# A Two-Helix Minibinder Against a Putative Nickel-Responsive Regulator

Target sequence: MQRVTVSLDLRIAPLFDAMLKEQGYQTRSEAVRDLVREAVETHHRNSTTEGECVANLAYVYSHSTRLLAQRLLDIKHQHHDLIVSSTQIILDHTSLFETVILKGPTLAVRALADLIRAERGVRFGSVNVVAVEPNGDHHTEGAHHHASKSHLSPLHG

Starting binder sequence: GRRRRRSSDDDFSFLLIFLFIVQQAEKQIKKIKKSGSFKNAKEIVNIFNKAVKKALRALVKRS

Predicted starting complex, target first:
Amino acid sequence: MQRVTVSLDLRIAPLFDAMLKEQGYQTRSEAVRDLVREAVETHHRNSTTEGECVANLAYVYSHSTRLLAQRLLDIKHQHHDLIVSSTQIILDHTSLFETVILKGPTLAVRALADLIRAERGVRFGSVNVVAVEPNGDHHTEGAHHHASKSHLSPLHG
Amino acid sequence: GRRRRRSSDDDFSFLLIFLFIVQQAEKQIKKIKKSGSFKNAKEIVNIFNKAVKKALRALVKRS
């Protein structure tokens, strides 16, 4: 086992300790090891993840949280190219359960899911991502023939 | 026309199956809501995610 010494910024250390308690860690070393392992595993997945996916994002939020529903709708409009559909189920007088079906480049879909889950007031966010066949047997320039910012090419035959 | 390749038709077909799976899980949540048989919102999300994951695993095994 290799030993590593880390210093935490004075402003971050108490926030990190609070996070550890919430997540059930008993020591900083335990938490750091898990966070490092997760970051390395995520990096390896992301460095090999190109292509398209379909995903489902599910979360709960309160209707009574000021402007949250509007902010979520604005985010969905800003990323409309990634959004297939969304459905809301009213749970009670304040809570909504919402599902969003996403389709598109895996990195963009994951980024959007993370953006929504990070919104203040969004609770219990989870995402299921399923990769679709890589574009390896097709040109990577398919619908994005301008590579960076182009919209879908004309599809006339 | 041109012969359809797997990439385009497979994406659309998988999307429809994925939508169906999600819709079935949503129906399960609606039944639980109507019966009032849930403790809290976290349980609802957990039940939904389990239903989606179970159906996706079954789909992969049959392919």

The target is a putative nickel-responsive regulator from Alphaproteobacteria, possibly one domain of it. The site is a largely hydrophobic face of β-strands, including Val54, Ile89, Phe97 and Ile101, with polar Asn56, Thr99, Ser126 and Asn128 among them and Leu91 and Phe124 in adjoining loops. The 63-residue binder lays two helices across it.

All structures here are computed, and every verdict on binding is a prediction from the modeled interface, not a measurement. Replacements are always in the binder, and the residues they contact are the target's.

## Glu26→Asn and Phe48→His

In the starting design, Glu26 of the first helix lies against the target's Thr87 and Ile89 and hydrogen-bonds to Thr99. Phe48 of the second helix covers Ala58, Phe97 and Thr99.

The pair is predicted to boost binding and becomes the running best. The binder shifts, Asn26 only grazes the sheet, and His48 retains Phe97 and Thr99. Removing a charge from a mostly nonpolar surface may help, but neither replacement can be credited alone.

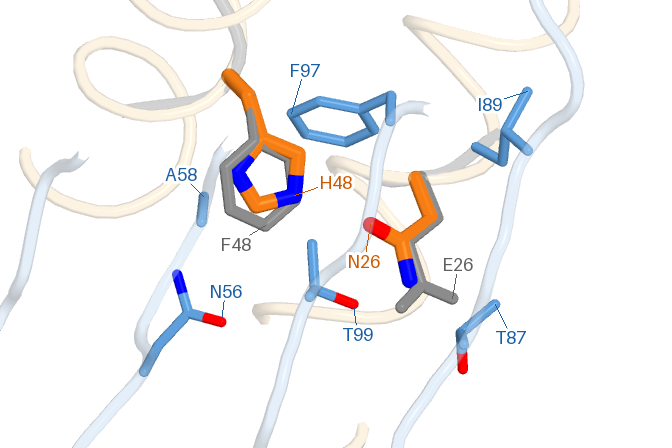
Glu26→Asn and Phe48→His near the target's Ile89, Phe97 and Thr99, with the old binder laid onto the new pose; old side chains are gray, new ones orange and target residues blue. Each close-up shows one of several predicted models, with close polar atoms joined by dashes; the text goes by what most predictions agree on, which may be fewer bonds.

## Asn26→Arg and Lys50→Tyr

Asn26 lightly brushes the target's Thr87, Ile89, Phe97 and Thr99, while Lys50, in the second helix, meets Tyr25 and forms a salt bridge with Glu30.

This variant is predicted to diminish binding sharply, and no reliable bound arrangement emerges. A long cation in the middle of the interface, the loss of the salt bridge, or both could be responsible.

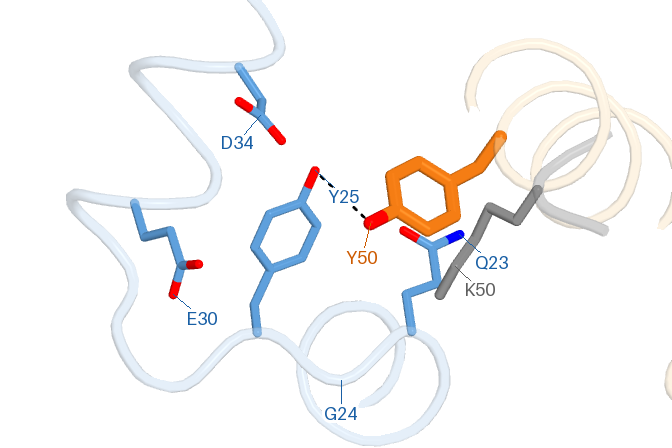
Lys50→Tyr beside the target's Tyr25 and Glu30.

## Asn26→Gln

The amide that skims the target's Thr87 and Thr99 gains one methylene. The predicted effect is to diminish binding greatly, even though Gln26 rests on Thr87 and hydrogen-bonds to Thr99. The contacts do not explain the loss. Since glutamine reaches as far as the original glutamate, a shorter side chain may let the helix seat better.

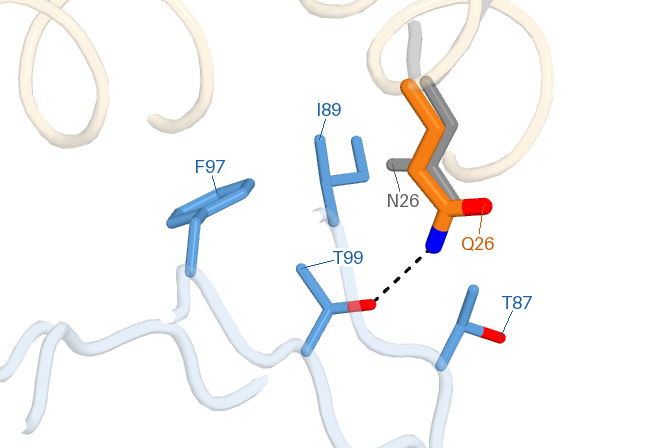
Asn26→Gln among the target's Thr87, Ile89, Phe97 and Thr99.

## His48→Asp

His48 sits on the target's Phe97 and Thr99. Aspartate here is predicted to diminish binding severely, leaving the binder's placement uncertain. The likely reason is that a carboxylate is costly to strip of water and cannot cover Phe97 as a ring can.

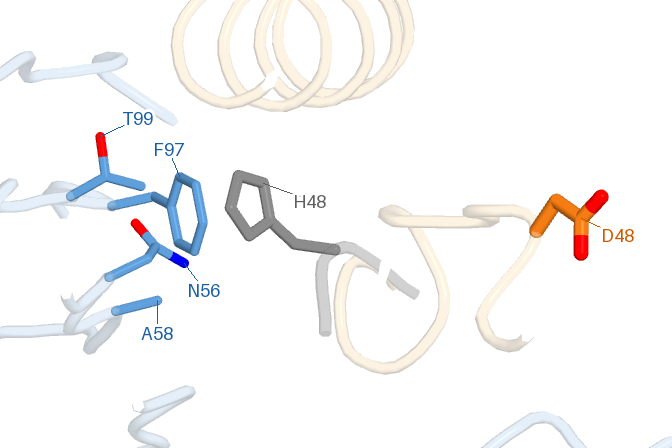
His48→Asp near the target's Phe97 and Thr99, with the variant laid onto the earlier pose.

## Lys42→Glu and Asn46→Gly

On the second helix, Lys42 leans on the target's Phe124, and Asn46 hydrogen-bonds to the backbone of Gln23.

Predicted binding is essentially unchanged, so the running best stands. Glu42 still meets Phe124, suggesting that this contact depends on the side chain's aliphatic stem more than its charge. Gly46 makes no lasting contact. In the shifted pose, the binder's Asn26 gains a hydrogen bond to Thr99 while its Asn49 loses one to Ser126.

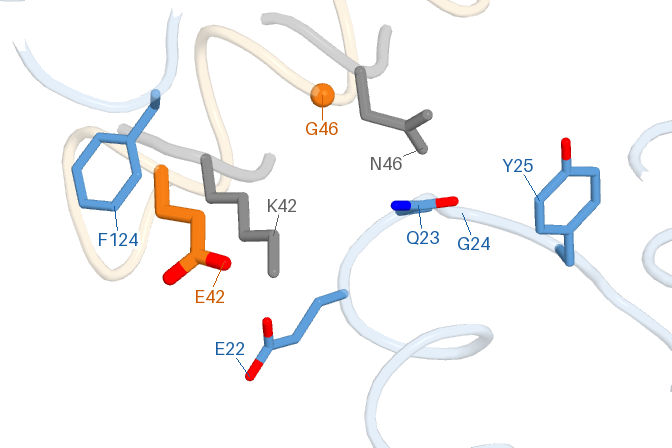
Lys42→Glu and Asn46→Gly near the target's Gln23 and Phe124.

## Asp10→Gly and Ile44→Leu

Asp10, early in the first helix, has no regular partner. Ile44, in the second, contacts the target's Phe97.

The variant is predicted to leave binding about level and is not kept. Gly10 remains free, and Leu44 reaches Leu91 as well as Phe97. Either aliphatic isomer appears to suit this patch.

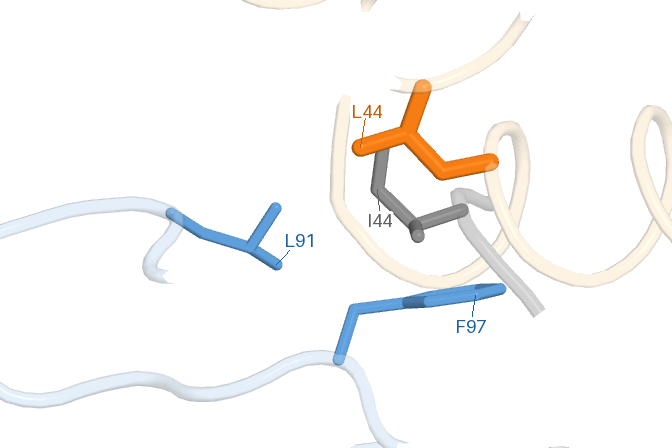
Ile44→Leu beside the target's Leu91 and Phe97.

## Phe14→Leu and Asn46→Gln

Phe14 of the first helix nestles among the target's Val54, Val130 and Leu152, and Asn46 bonds to the Gln23 backbone.

Together the replacements are predicted to diminish binding. Leu14 touches Val54 and Val132 but lets go of Val130 and Leu152, and Gln46 finds no partner. Because an earlier variant gave up Asn46 without apparent cost, the smaller hydrophobe at 14 is the likelier cause.

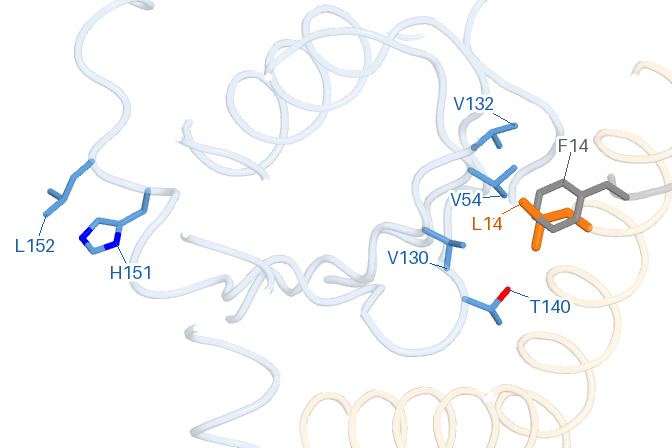
Phe14→Leu among the target's Val54, Val130, Val132 and Leu152.

## Arg6→Gly

Arg6 lies in the binder's N-terminal loop, without a persistent hold on the target. Its replacement makes little predicted difference to binding and is not adopted. The pose moves, but Gly6 is equally unattached, so this side chain probably contributes little.

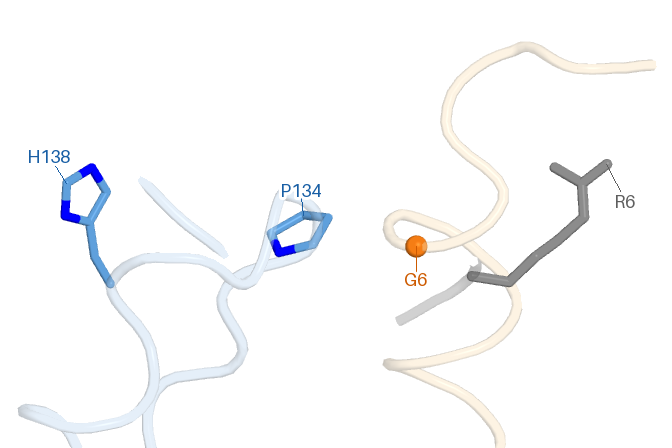
Arg6→Gly near the target's Pro134 and His138.

## Asp11→His and Asn26→Phe

Asp11, in the first helix, makes no stable contact, and Asn26 just skims the strands beneath it.

The pair is predicted to diminish binding. His11 reaches the target's Pro134, and Phe26 spreads over Thr87, Gln88, Ile89, Phe97 and Thr99. However, the binder's His48 loses Thr99 and its Asn49 loses the bond to Ser126. The ring may crowd its neighbors, consistent with a preference for a short residue at 26.

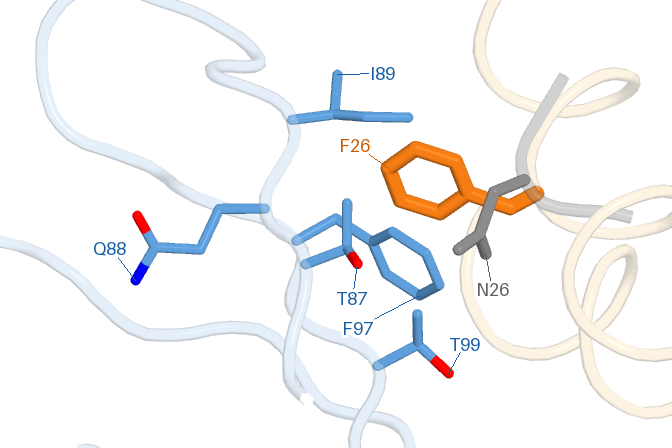
Asn26→Phe over the target's Thr87, Ile89, Phe97 and Thr99.

## Ala41→Leu and Arg57→Ala

Both lie in the second helix. Ala41 touches the target's Val60 and Phe124, while Arg57 presses against the like-charged Arg37.

This combination is predicted to boost binding and becomes the running best. The pose adjusts, Leu41 adds Ser95 to the existing contacts, and Ala57 stands clear. Fuller hydrophobic packing and relief of charge repulsion are both plausible, and their shares cannot be separated.

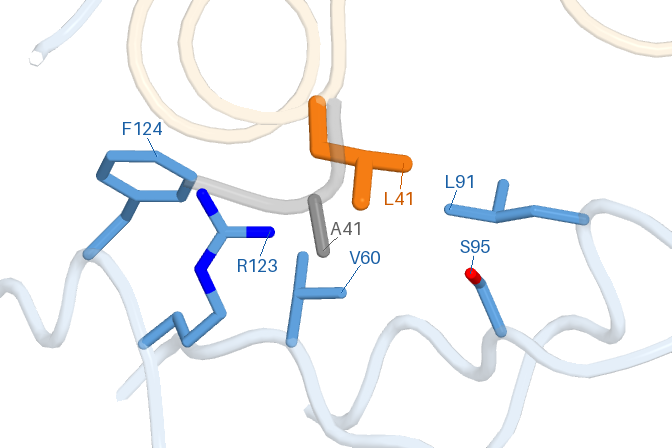
Ala41→Leu among the target's Val60, Ser95 and Phe124.

## Lys42→Tyr and Val45→Leu

Lys42 contacts the target's Tyr25 and Phe124. One helical turn along, Val45 fits against Tyr59, Phe97 and Phe124.

The variant is predicted to diminish binding substantially. Tyr42 keeps only Phe124, whereas Leu45 extends to Ala58 and Val60. The binder moves, and its Asn49 loses the hydrogen bond to Ser126. Extra bulk may be pushing the helix out of position, though either replacement could do that.

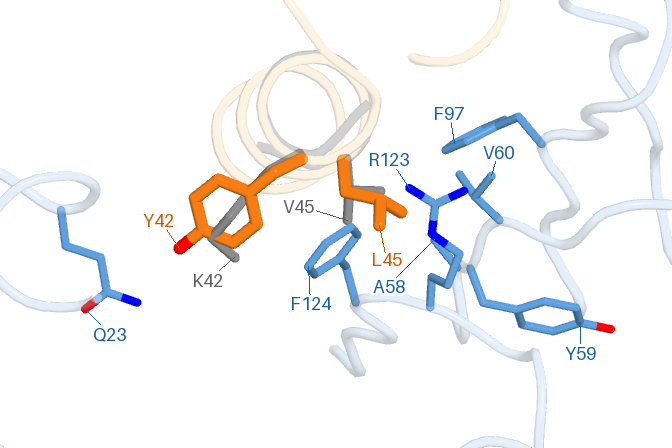
Lys42→Tyr and Val45→Leu near the target's Tyr59, Phe97 and Phe124.

## Phe14→Tyr and Leu41→Tyr

Phe14 now lies among the target's Val54, Val130, Val132, Leu152 and Pro154. Leu41 meets Val60, Ser95 and Phe124.

Binding is predicted to stay much the same, and the running best is retained. Tyr14 withdraws to a faint touch on Val132, while Tyr41 adds Leu91 and hydrogen-bonds to Asp92 and Ser95. A hydroxyl unwelcome in one nonpolar pocket may be offset by one that finds partners at the other.

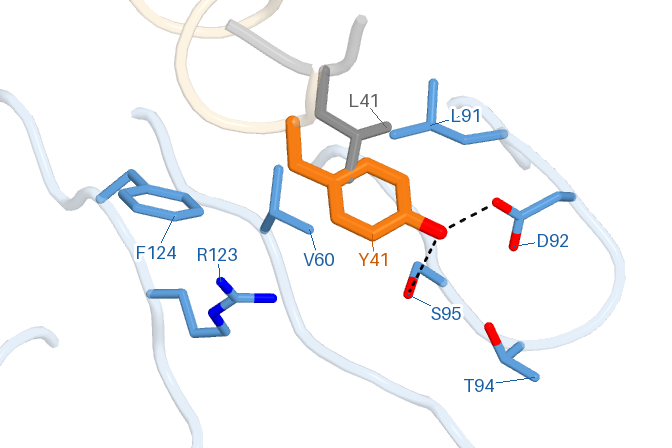
Leu41→Tyr near the target's Leu91, Asp92, Ser95 and Phe124.

## Leu19→Ile

Leu19, in the first helix, rests on the target's Ile101. Moving its branch point is predicted to boost binding, and this variant becomes the running best. Ile19 has the same partner, so the contacts offer no explanation; the β-branched shape may simply fit more snugly.

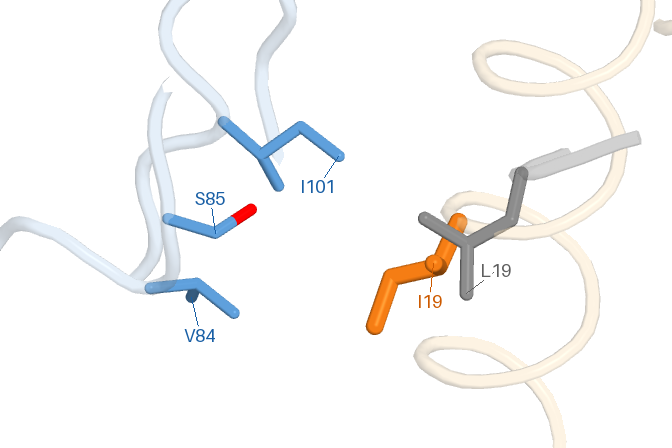
Leu19→Ile beside the target's Val84, Ser85 and Ile101.

## Phe18→Met and Lys33→Glu

In the first helix, Phe18 spans the target's Val54, Ala55, Asn56 and Ile101, and Lys33 hydrogen-bonds to the backbone of Ile90.

These replacements are predicted to diminish binding. The pose shifts, Met18 holds only Val54, and Glu33 lies against Leu91 without the hydrogen bond. Both losses could matter: methionine lacks the ring's broad face, and a carboxylate cannot donate to a backbone carbonyl.

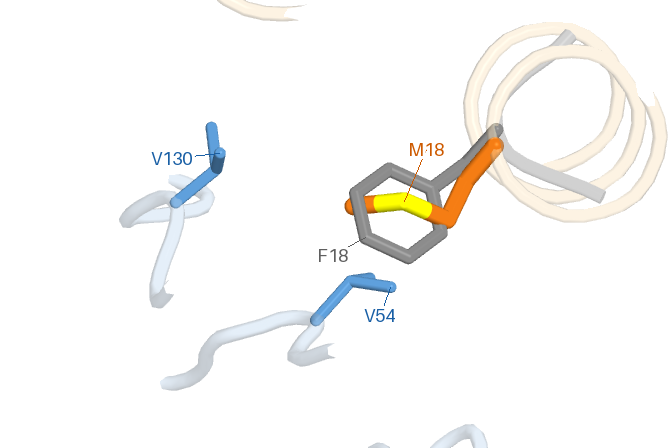
Phe18→Met near the target's Val54 and Val130, with the old binder laid onto the new pose.

## Ile19→Trp and Lys50→Trp

Ile19 contacts the target's Ile101, while Lys50 has no consistent partner in the current pose.

The two tryptophans are predicted to diminish binding. Trp19 still reaches only Ile101 and Trp50 remains unengaged, while the binder shifts and its Val45 leaves Ala58. The indole at 19 may be too large, although position 50 could also contribute.

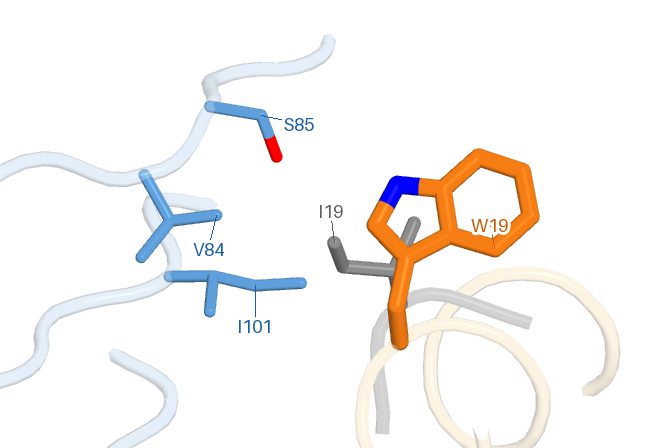
Ile19→Trp beside the target's Val84, Ser85 and Ile101.

## Arg4→Leu and Asp11→Arg

Arg4, in the N-terminal loop, is unengaged, and Asp11 grazes the target's Val132.

No appreciable change in binding is predicted, and neither replacement is kept. Leu4 stays free and Arg11 merely brushes Asn135, while the binder's Leu15 slips off Val84. Both positions seem too peripheral for charge to matter much.

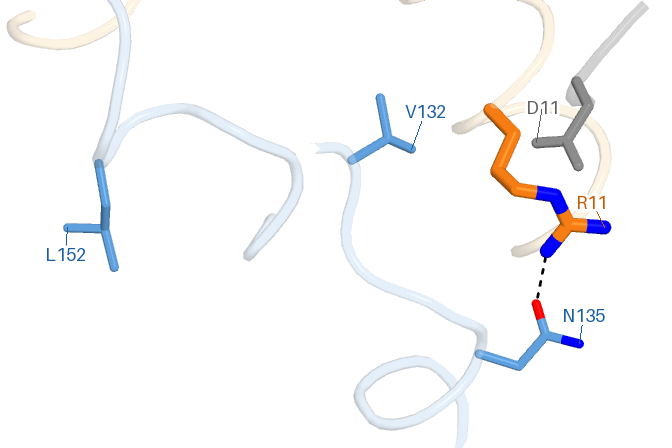
Asp11→Arg near the target's Val132, Asn135 and Leu152.

## Arg3→Val and Val45→Phe

Arg3, in the same loop, has no fixed partner. Val45 now meets the target's Ala58, Tyr59, Phe97 and Phe124.

The result is predicted to diminish binding. Val3 forms backbone hydrogen bonds with Ala131 and Glu133, and Phe45 extends to Gly125 and Ser126. But the binder moves, parting its Leu15, Ile29 and Leu41 from the target's Lys103, Phe97 and Val60, respectively. As with leucine, a larger residue at 45 seems to gain local contacts at the expense of the overall fit.

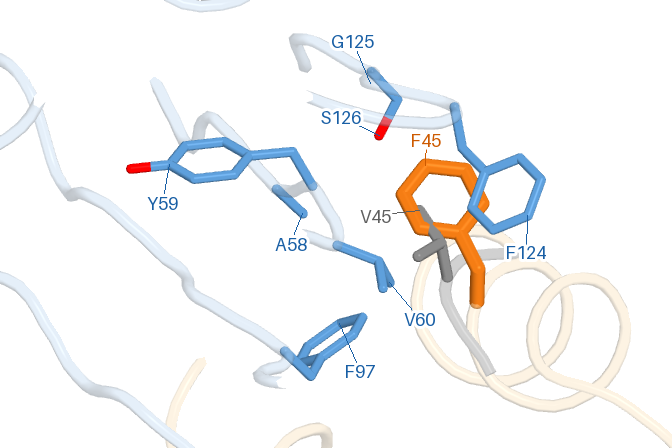
Val45→Phe among the target's Ala58, Tyr59, Phe97, Phe124 and Ser126.

## Ile29→Leu and Asn49→Thr

Ile29 of the first helix lies on the target's Ile89 and Phe97. Asn49 of the second hydrogen-bonds to Ser126 and Asn128.

This pair is predicted to diminish binding. Leu29 keeps the same partners, but Thr49 makes only a backbone hydrogen bond with Asn128, and in the shifted pose the binder's Phe14 and Lys53 lose Leu152 and Asn128, respectively. Threonine may be too short to bridge the polar patch, though a subtler misfit of Leu29 remains possible.

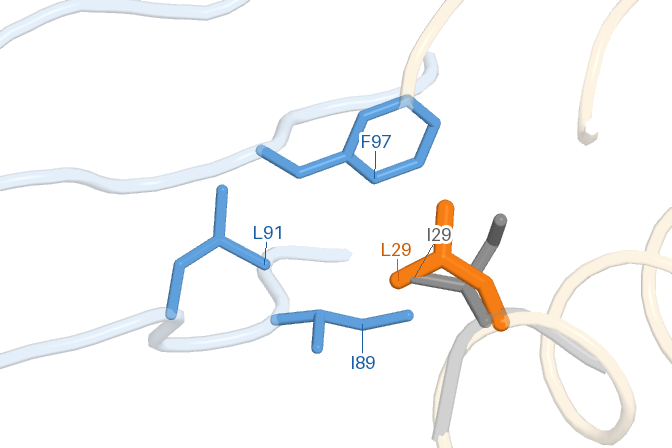
Ile29→Leu near the target's Ile89, Leu91 and Phe97, with the old binder laid onto the new pose.

## The resulting design

The best design overall carries Leu19→Ile, Glu26→Asn, Ala41→Leu, Phe48→His and Arg57→Ala. Together they are predicted to boost binding greatly over the start, and the interface is modeled with confidence.

Final binder sequence: GRRRRRSSDDDFSFLLIFIFIVQQANKQIKKIKKSGSFKNLKEIVNIHNKAVKKALAALVKRS

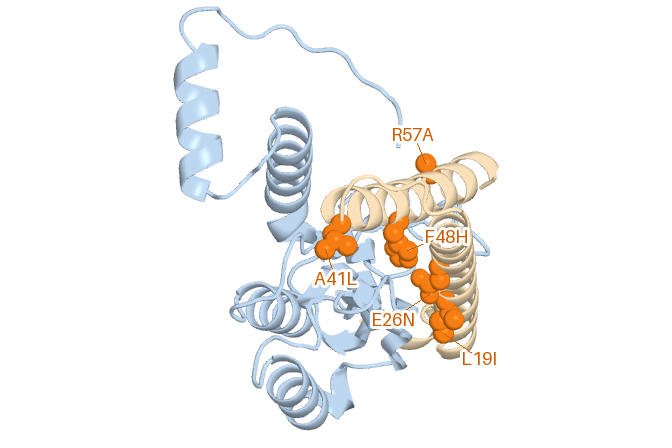
The final complex, with the target pale blue, the binder pale orange and side chains that differ from the start as orange spheres.

## What this target wants

The predictions favor closely fitted hydrophobic side chains on both binder helices. On the first, these are phenylalanines at 14 and 18 over the target's Val54 and its neighbors, isoleucine at 19 against Ile101, and an aliphatic residue at 29 on Ile89 and Phe97. On the second, they are leucine at 41 by Val60 and Phe124, isoleucine or leucine at 44, and a compact valine at 45.

The favored polar residues are a short asparagine at 26, histidine at 48 over the target's Phe97, lysine at 33 bonding to the Ile90 backbone, and asparagine at 49 facing Ser126 and Asn128. Much of this evidence comes from paired replacements, and the binder's positions 4, 6, 10 and 11 appear tolerant.

The predictions argue against aspartate at 48 and longer side chains at 26, and less directly against bulk at 19 or 45 and arginine at 57 facing the target's Arg37. On this surface, additional contacts alone are a poor guide to predicted binding.